The target is an Asp23/Gls24 family envelope stress response protein from Atribacterota. The site combines an exposed β-strand edge, the helix beside it and the neighbouring loops.

Target sequence: MKGCEVLLEEGKVTYSFRVLQKLIECLLQSIPGVESLEKNREESIRLDARGDLLSVNLFLILTLERRVPETAWEIQKRVKEKIEKETALRVDHINIYVQGFATGHLSSFSLQGVLKT

Starting minibinder, 93 residues: QSRYARLVERYGRDGLRFPGGQMVFSWRTRKTPLSPEEREAIRRAFQEGDAFAIEFLRSQGVETDLEPYTEEELEELVDRMENDEFSFERRRQ

The predicted pose of the binder on its target:
């Protein structure tokens, strides 16, 4: 099982990467400018940990409703805040790998064009 | 049908690739205020990433209202990022 451990005064706490990945994926759904993960949770949210120090690598499809650098910065800020609020981990750095862009936003004010089903 | 539909068909959701593989934003989170070198790196990342995306879209015939960041906009963004990110970090744990 991939994960990381943190030593507290009262004992060890273990955080599985699967739980952290789900936490991050849910958070990403609330960030304007993010369309989706590139592939799936396991391949698109890659974590690395050294003790309580976590590094996060995100492979994302963005929208064009916001400027890309501002979206990337908000992702980094919110992911760091959420992880450090809900765990005893510290975030070392966050890399955003923009894989592509969703369609439809600049040619239409409707977001329905981004969901192809 | 739309120019965005042609972009998706050409590149797919995963296939819009920038020269050199992918666009990467790599920011190290900090407990202290940003150094001058860090501020400059962030400014360049905003400028280069934004300009590349705009130029790519225009080269594909997609009209956009976006103009490149002005120097004032870049300074304001970096100042805002420094104030927001570092001034509230501890309270959000």
């Amino acid at each position: 099982m991939k994960g990381c451990e943190v030593l507290l005064e009262e004992g060890k706490v273990t955080y599985s990467f699967r739980v952290l990945q789900k936490l991050i994926e849910c958070l990403l759904q609330s960030i304007p400018g993010v369309e989706s993960l590139e592939k799936n949770r396991e391949e698109s949210i890659r974590l690395d940990a050294r003790g309580d120090l976590l590094s996060v690598n995100l492979f994302l499809i963005l929208t064009l409703e916001r400027r890309v650098p501002e979206t990337a910065w908000e992702i980094q800020k919110r992911v760091k805040e959420k992880i450090e609020k809900e765990t005893a981990l510290r975030v070392d750095h966050i890399n955003i790998y923009v894989q592509g862009f969703a369609t439809g936003h600049l040619s239409s004010f409707s977001l329905q064009g981004v969901l192809k089903t | 049908q739309s120019r965005y539909a042609r972009l998706v068909e050409r590149y797919g959701r995963d296939g819009l690739r920038f020269p050199g593989g992918q666009m990467v934003f790599s920011w190290r989170t900090r407990k202290t205020p940003l150094s001058p070198e860090e501020r400059e790196a962030i400014r360049r990342a905003f400028q280069e990433g934004d300009a590349f995306a705009i130029e790519f879209l225009r080269s594909q015939g997609v009209e956009t209202d976006l103009e490149p960041y002005t120097e004032e906009e870049l300074e304001e963004l970096v100042d805002r990022m420094e104030n927001d990110e570092f001034s509230f970090e501890r309270r959000r744990q």

All structures and binding outcomes here are computed predictions, not laboratory measurements.

At the start, binder residues 22–28 form a strand that pairs with the target's edge, while two binder helices lean on the target's helix. Each design mutates the running best, and its mutations carry forward only if it takes that place.

## Design 1

Is R17N/W27V an upgrade on the start?

Prediction: No, a downgrade. The binder has no reliable placement. Previously, its loop residue Arg17 formed a salt bridge with target Glu38, and its strand residue Trp27 lay against target Trp73 and Gln76. Valine probably covers too little of that helix, though either mutation could contribute.

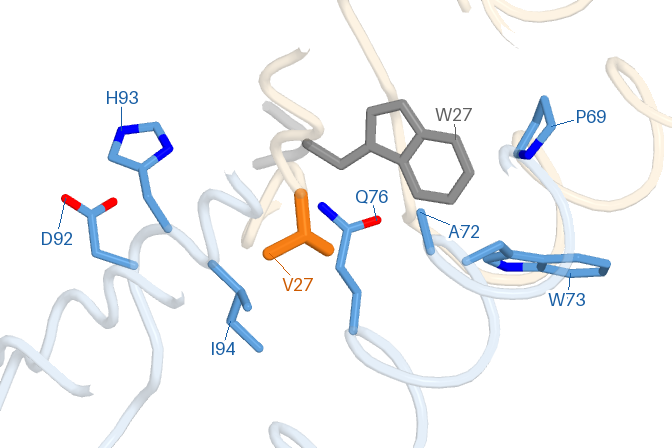
W27V near target Trp73, Gln76 and Ile94, with the old side chain gray, the new one orange and target residues blue. Only one of the repeated predictions is pictured each time, with dashes for its possible hydrogen bonds; the discussion ignores those that don't recur across predictions.

## Design 2

Does binding rise after R13L/M81S?

Prediction: Yes, it is expected to rise sharply, making this the running best. In a binder loop, Leu13 grazes target Thr103 and Gly104, where arginine had no lasting contact. In helix 3, Ser81 gives up most of methionine's contact with target Trp73. The binder shifts, bringing its Phe46 onto Trp73 and its Trp27 onto target Ile94. The smaller serine may make room for this seating.

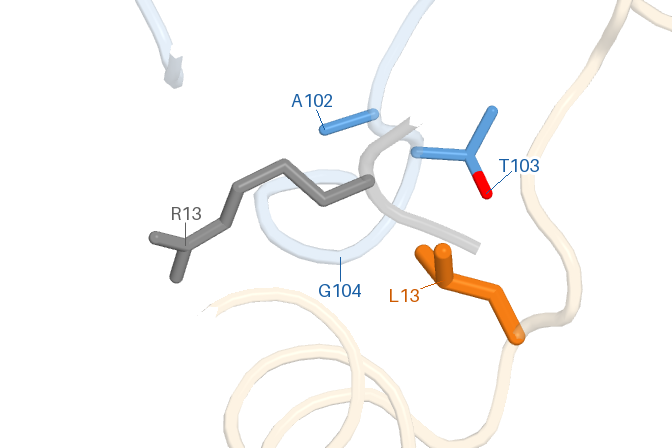
R13L beside target Thr103 and Gly104, with the old binder laid onto the new pose.

## Design 3

Is the R28K/R30K variant the better binder?

Prediction: No, it is predicted to be comparable. On the binder strand, Lys28 rests against target His93 as arginine did, while loop position 30 still has no regular partner. Both swaps keep a long, positive side chain, which may explain the tolerance.

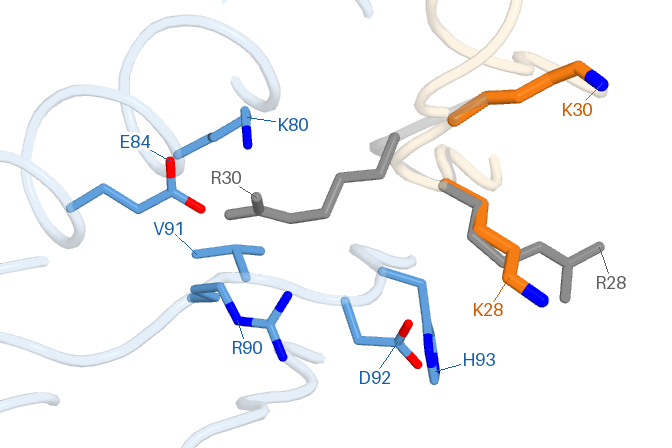
R28K/R30K near target Asp92 and His93.

## Design 4

Could L16Q/F18Q give the target a stronger partner?

Prediction: No, a much weaker one in the model. Binder Leu16 shared a backbone hydrogen bond with target Phe101 and touched Thr103, while binder Phe18 lay along target residues 98–101. With glutamines, this loop nearly lets go and the binder shifts. Polar amides seem poor substitutes near the target's greasy Val98 and Phe101.

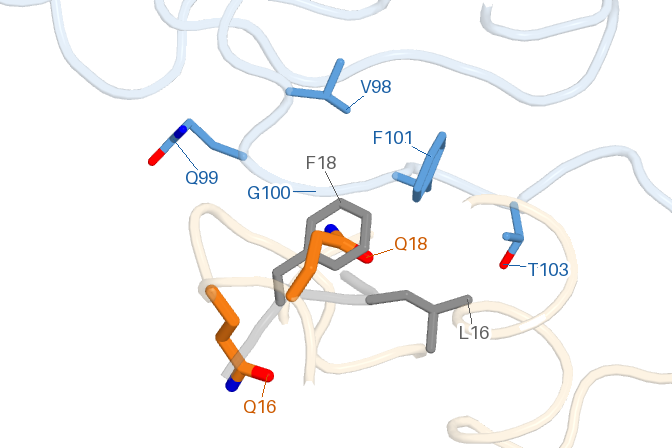
L16Q/F18Q with target Val98, Phe101 and Thr103.

## Design 5

Is L7R/D50S an upgrade?

Prediction: No, more of a sidegrade. Position 7 in binder helix 1 has no stable contact before or after. In helix 2, Ser50 stays against target Pro69 but loses aspartate's salt bridge to target Arg67. The pose shifts, and new contacts from binder Leu66 and Pro68 may compensate.

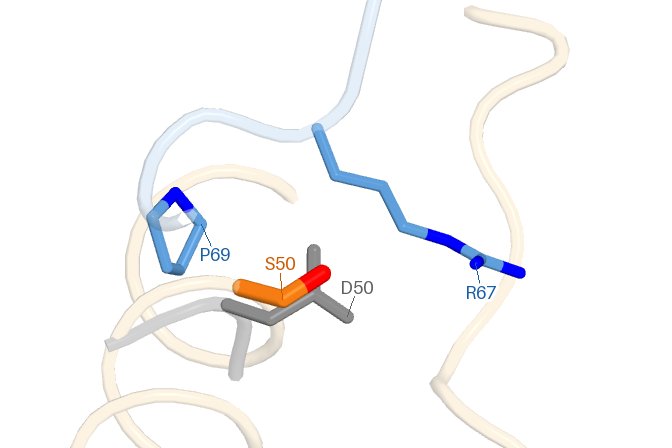
D50S beside target Arg67 and Pro69.

## Design 6

Does binding rise after F25M/Y69V?

Prediction: No, computed binding falls steeply, and no dependable pose emerges. Phe25, midway along the binder strand, had nestled among target Val68, Pro69, Ala72 and Val98. Binder loop residue Tyr69 had hydrogen-bonded to target Glu70. Flexible methionine may fill the hydrophobic pocket less well than a ring, and valine lacks tyrosine's hydroxyl, but these effects cannot be separated.

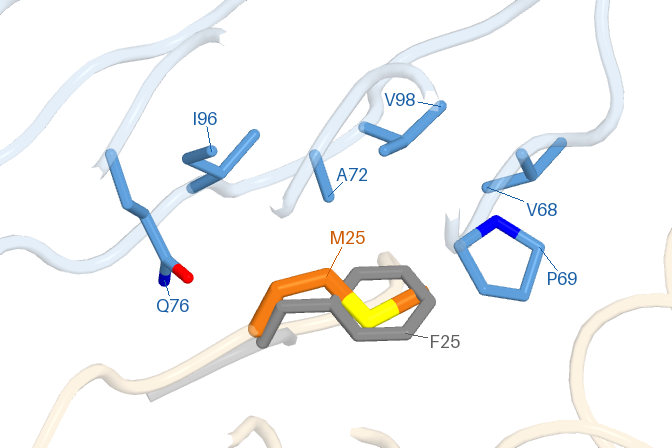
F25M among target Val68, Pro69, Ala72 and Val98.

## Design 7

Is the L7I/L13R/I42V variant the better binder?

Prediction: Yes, predicted better, and it becomes the running best. Binder Ile7 gains a hydrophobic contact with target Leu106, a plausible source of the improvement. Neither Val42 in helix 2 nor the restored Arg13 holds a contact. That reversion suggests Leu13 is dispensable, and M81S, L7I and I42V carry forward.

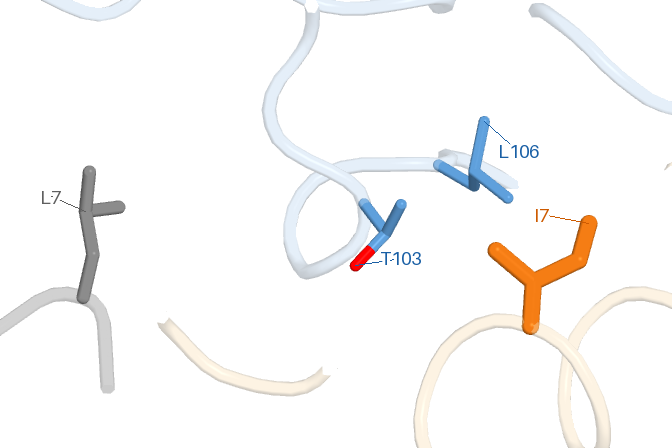
L7I near target Thr103 and Leu106, with the old binder overlaid on the new pose.

## Design 8

Would V8S/R17I/Y69K give the target a stronger partner?

Prediction: No, an equivalent one is expected. Binder position 17 trades contact with target Ile61 for Thr103 and a backbone hydrogen bond to Phe101. Binder Lys69 forms a salt bridge with target Glu70 but approaches the target's positive Arg67, so attraction and repulsion may cancel. Binder position 8 stays unengaged.

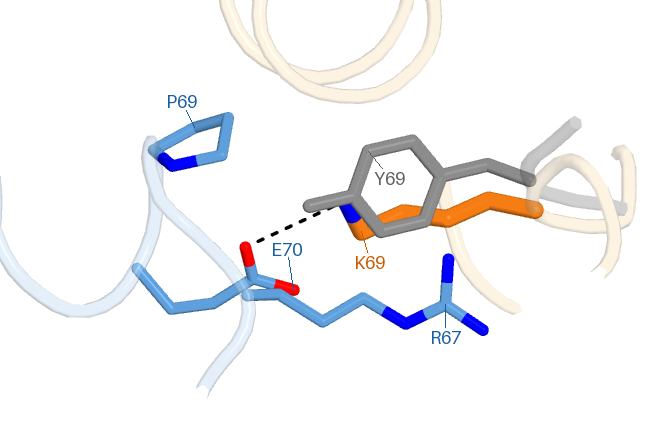
Y69K beside target Arg67 and Glu70.

## Design 9

Is I7S/S81V an upgrade?

Prediction: No, a large downgrade. Binder Ser7 loses the contact with target Leu106. Binder Val81 touches target Trp73 but cannot make serine's hydrogen bond to it, and the pose shifts. Either the lost hydrophobic contact or the lost small polar group could be responsible.

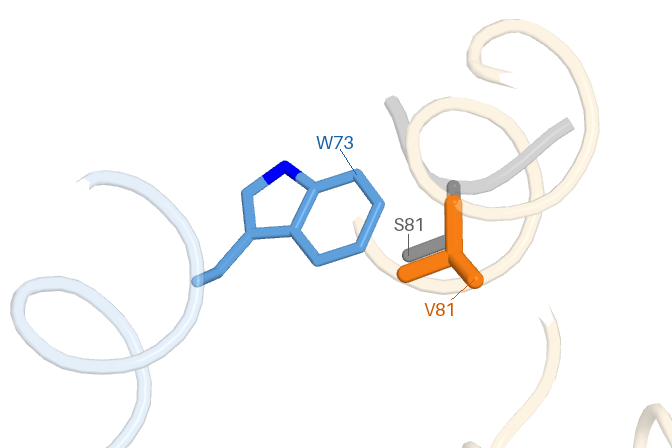
S81V beside target Trp73.

## Design 10

Does binding rise after F25I/Y69R?

Prediction: No, modelled binding drops a long way. Binder Ile25 keeps its backbone hydrogen bonds and touches target Ala72, but no longer reaches Val68, Pro69 or Val98. Binder Arg69 makes the same kinds of contact as the tolerated lysine in design 8, which points to the underfilled pocket as the likelier cause.

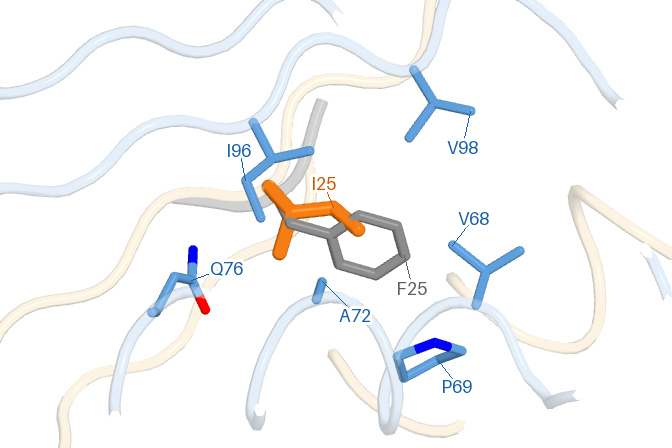
F25I with target Val68, Pro69, Ala72 and Val98.

## Design 11

Is the Y4D/R28I/R80Y variant the better binder?

Prediction: No, predicted far worse. In binder helix 1, Asp4 loses tyrosine's contacts with target Leu106 and Leu111, unsuitable neighbours for a charge. Binder Ile28 retains target His93 but loses arginine's salt bridge to Asp92. Binder Tyr80 still meets target Trp73, so suspicion falls mainly on the first two mutations.

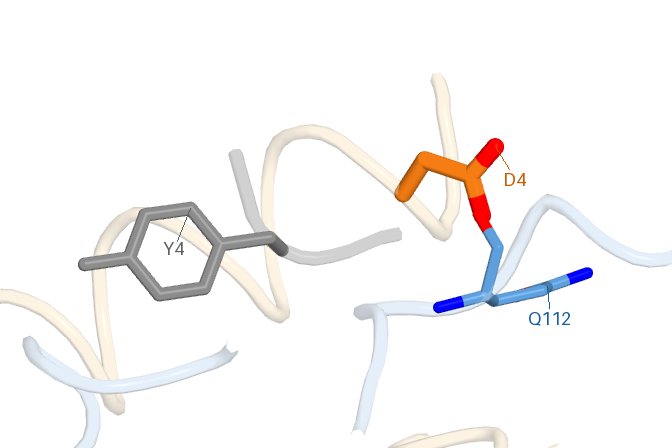
Y4D with target Gln112, the old binder superimposed on the new pose.

## Design 12

Could Q22L/R28E/R80H give the target a stronger partner?

Prediction: No, a weaker one is expected. On the binder strand, Leu22 leaves target Tyr97, and Glu28 carries the same charge as target Asp92, ending that salt bridge. In binder helix 3, the shorter His80 only skims target Trp73. Any of these losses may matter.

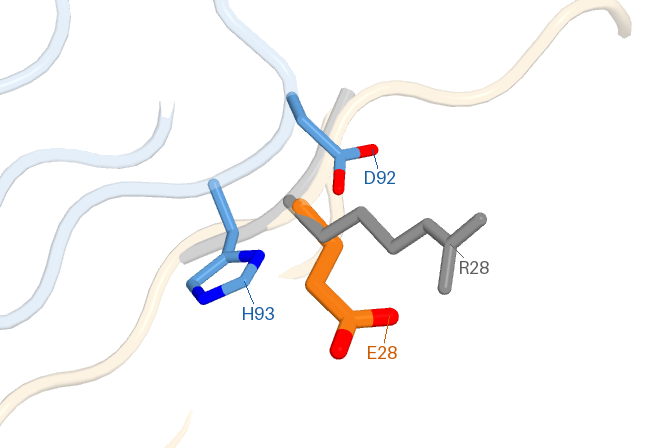
R28E beside target Asp92 and His93.

## Design 13

Is R28F/F46W/L57D an upgrade?

Prediction: No, a severe downgrade. The complex is too uncertain to show new contacts. Phenylalanine cannot replace binder Arg28's salt bridge. In helix 2, tryptophan may crowd Phe46's place against target Pro69, Glu70 and Trp73, while aspartate puts a charge where binder Leu57 met target Leu64.

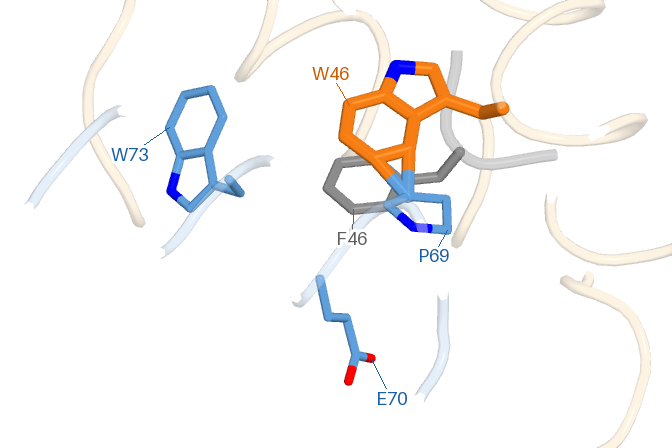
F46W near target Pro69, Glu70 and Trp73.

## Design 14

Does binding rise after L66Q/E67R?

Prediction: No, predicted binding stays flat. In the binder loop, Gln66 leans more fully on target Arg67 than leucine did. Binder position 67 hydrogen-bonds to that same residue through its backbone, which probably explains why reversing the side chain's charge is tolerated.

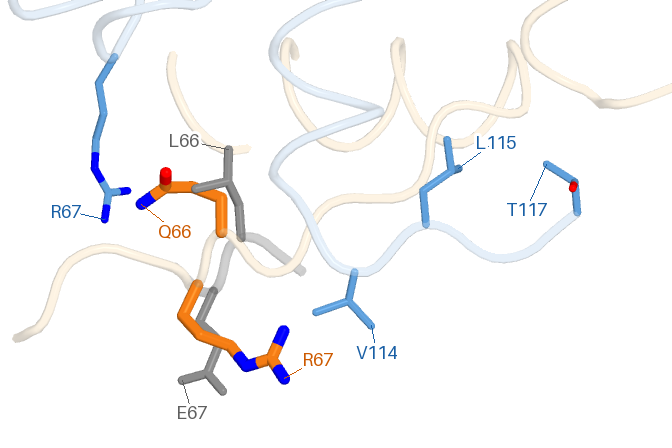
L66Q/E67R near target Arg67, Val114 and Leu115.

## Design 15

Is the V8L/L77F variant the better binder?

Prediction: No, the two are modelled as comparable. Binder Leu8 finds no consistent partner, and Phe77 in helix 3 rests on target Glu70 just as leucine did. The extra hydrophobic bulk reaches nothing new, and gains and losses elsewhere appear to balance.

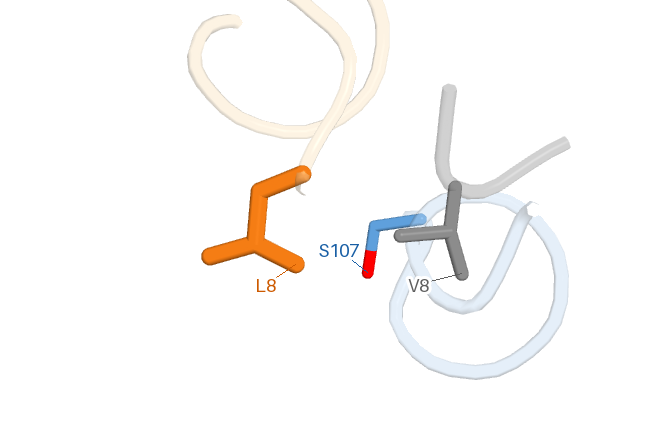
V8L with target Ser107, the old binder laid onto the new pose.

## Design 16

Would Y4V/R91F give the target a stronger partner?

Prediction: No, an equivalent one in the model. Binder Val4 only brushes target Leu106 and Ser110, and Phe91 in the binder's second strand loses a faint contact with target Tyr97. Tyrosine thus seems optional at position 4, so any harm from aspartate in design 11 may reflect its charge.

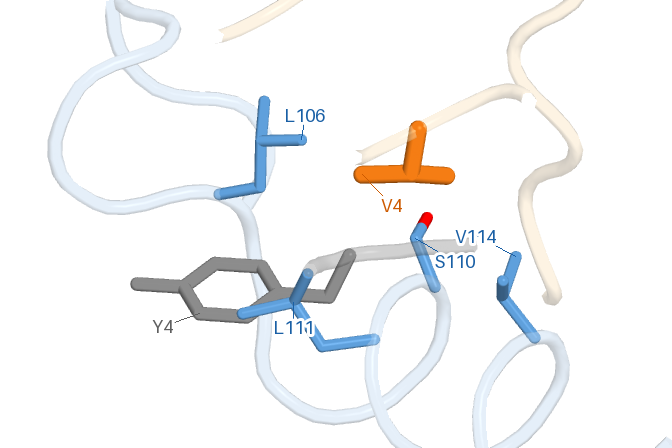
Y4V near target Leu106, Ser110 and Leu111, with the old binder overlaid on the new pose.

## Design 17

Is Y4D/F25N/Y69E an upgrade?

Prediction: No, a major downgrade. Binder Asp4 and Asn25 both disengage, the pose shifts, and binder Leu16 loses its backbone bond to target Phe101. Binder Glu69 gains a salt bridge with target Arg67, apparently too little to offset polar replacements at two hydrophobic patches.

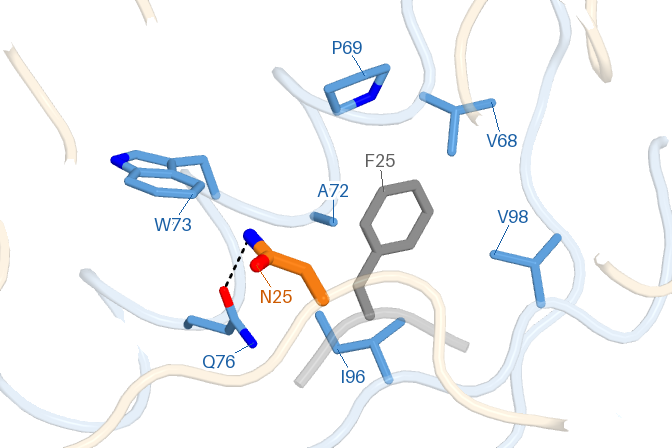
F25N with target Val68, Ala72, Ile96 and Val98.

## Design 18

Does binding rise after V24A/F46L/L57F?

Prediction: No, it is expected to fall heavily. Binder Ala24 still meets target Tyr97, and binder Phe57 keeps target Leu64 while adding Phe101. Binder Leu46, however, loses target Glu70 and Trp73 and scarcely reaches Pro69, while binder Trp27 changes partners. Removing the ring at position 46 is a likely cause, though it is not isolated.

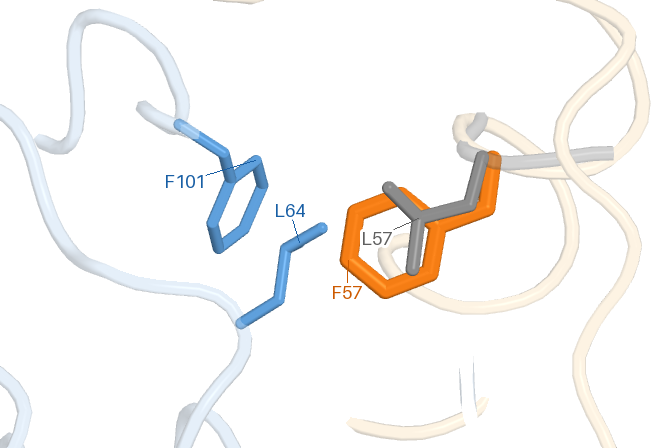
L57F beside target Leu64 and Phe101.

## Design 19

Is the T64V/R90Y variant the better binder?

Prediction: Yes, predicted better, and it becomes the running best. Neither binder position, 64 in a loop or 90 in the second strand, holds a target contact before or after, and binder Arg80 leaves target Trp73. The contacts do not explain this gain.

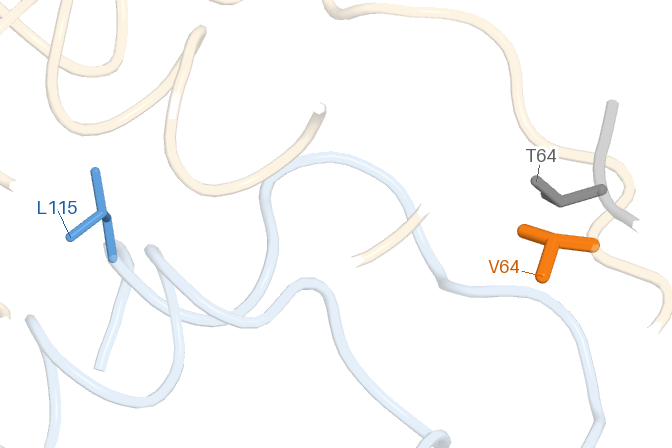
T64V with target Leu115.

## What this target wants

Design 19 is the overall best, predicted to bind far better than the start. It carries L7I/I42V/T64V/M81S/R90Y.

Final sequence: QSRYARIVERYGRDGLRFPGGQMVFSWRTRKTPLSPEEREAVRRAFQEGDAFAIEFLRSQGVEVDLEPYTEEELEELVDRSENDEFSFEYRRQ

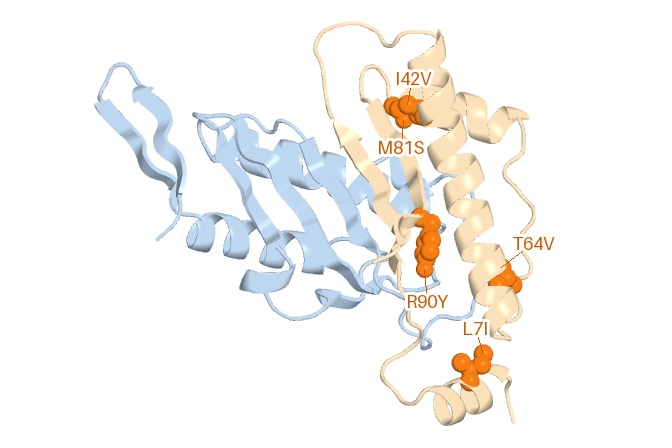
The final complex, with the target pale blue, the binder pale orange and side chains that differ from the start as orange spheres.

The predictions favor a binder strand paired with the backbone of target Ile94, Ile96 and Val98, supported by aromatic side chains. Binder Phe25 fills the pocket of target Val68, Pro69, Ala72 and Val98, and binder Trp27 covers target Gln76, Lys80 and Ile94. Away from the strand, binder Phe46 meets target Pro69 and Trp73, while binder Leu16 and Phe18 hold the loop around target Phe101.

Around this core, they favor a hydrophobic isoleucine at binder position 7, a positive residue at 28 near target Asp92, leucine at 57 against target Leu64, and a small serine at 81 beside target Trp73. Binder positions 8, 50, 66, 67 and 77 tolerate the substitutions tried, and Val64 and Tyr90 are worth keeping together.

Because mutations came in groups, these preferences are inferences. The predictions argue against replacing the core aromatics, even with other hydrophobic residues, against putting polar or charged groups on the target's hydrophobic patches, and against counting on a new salt bridge to repay lost packing.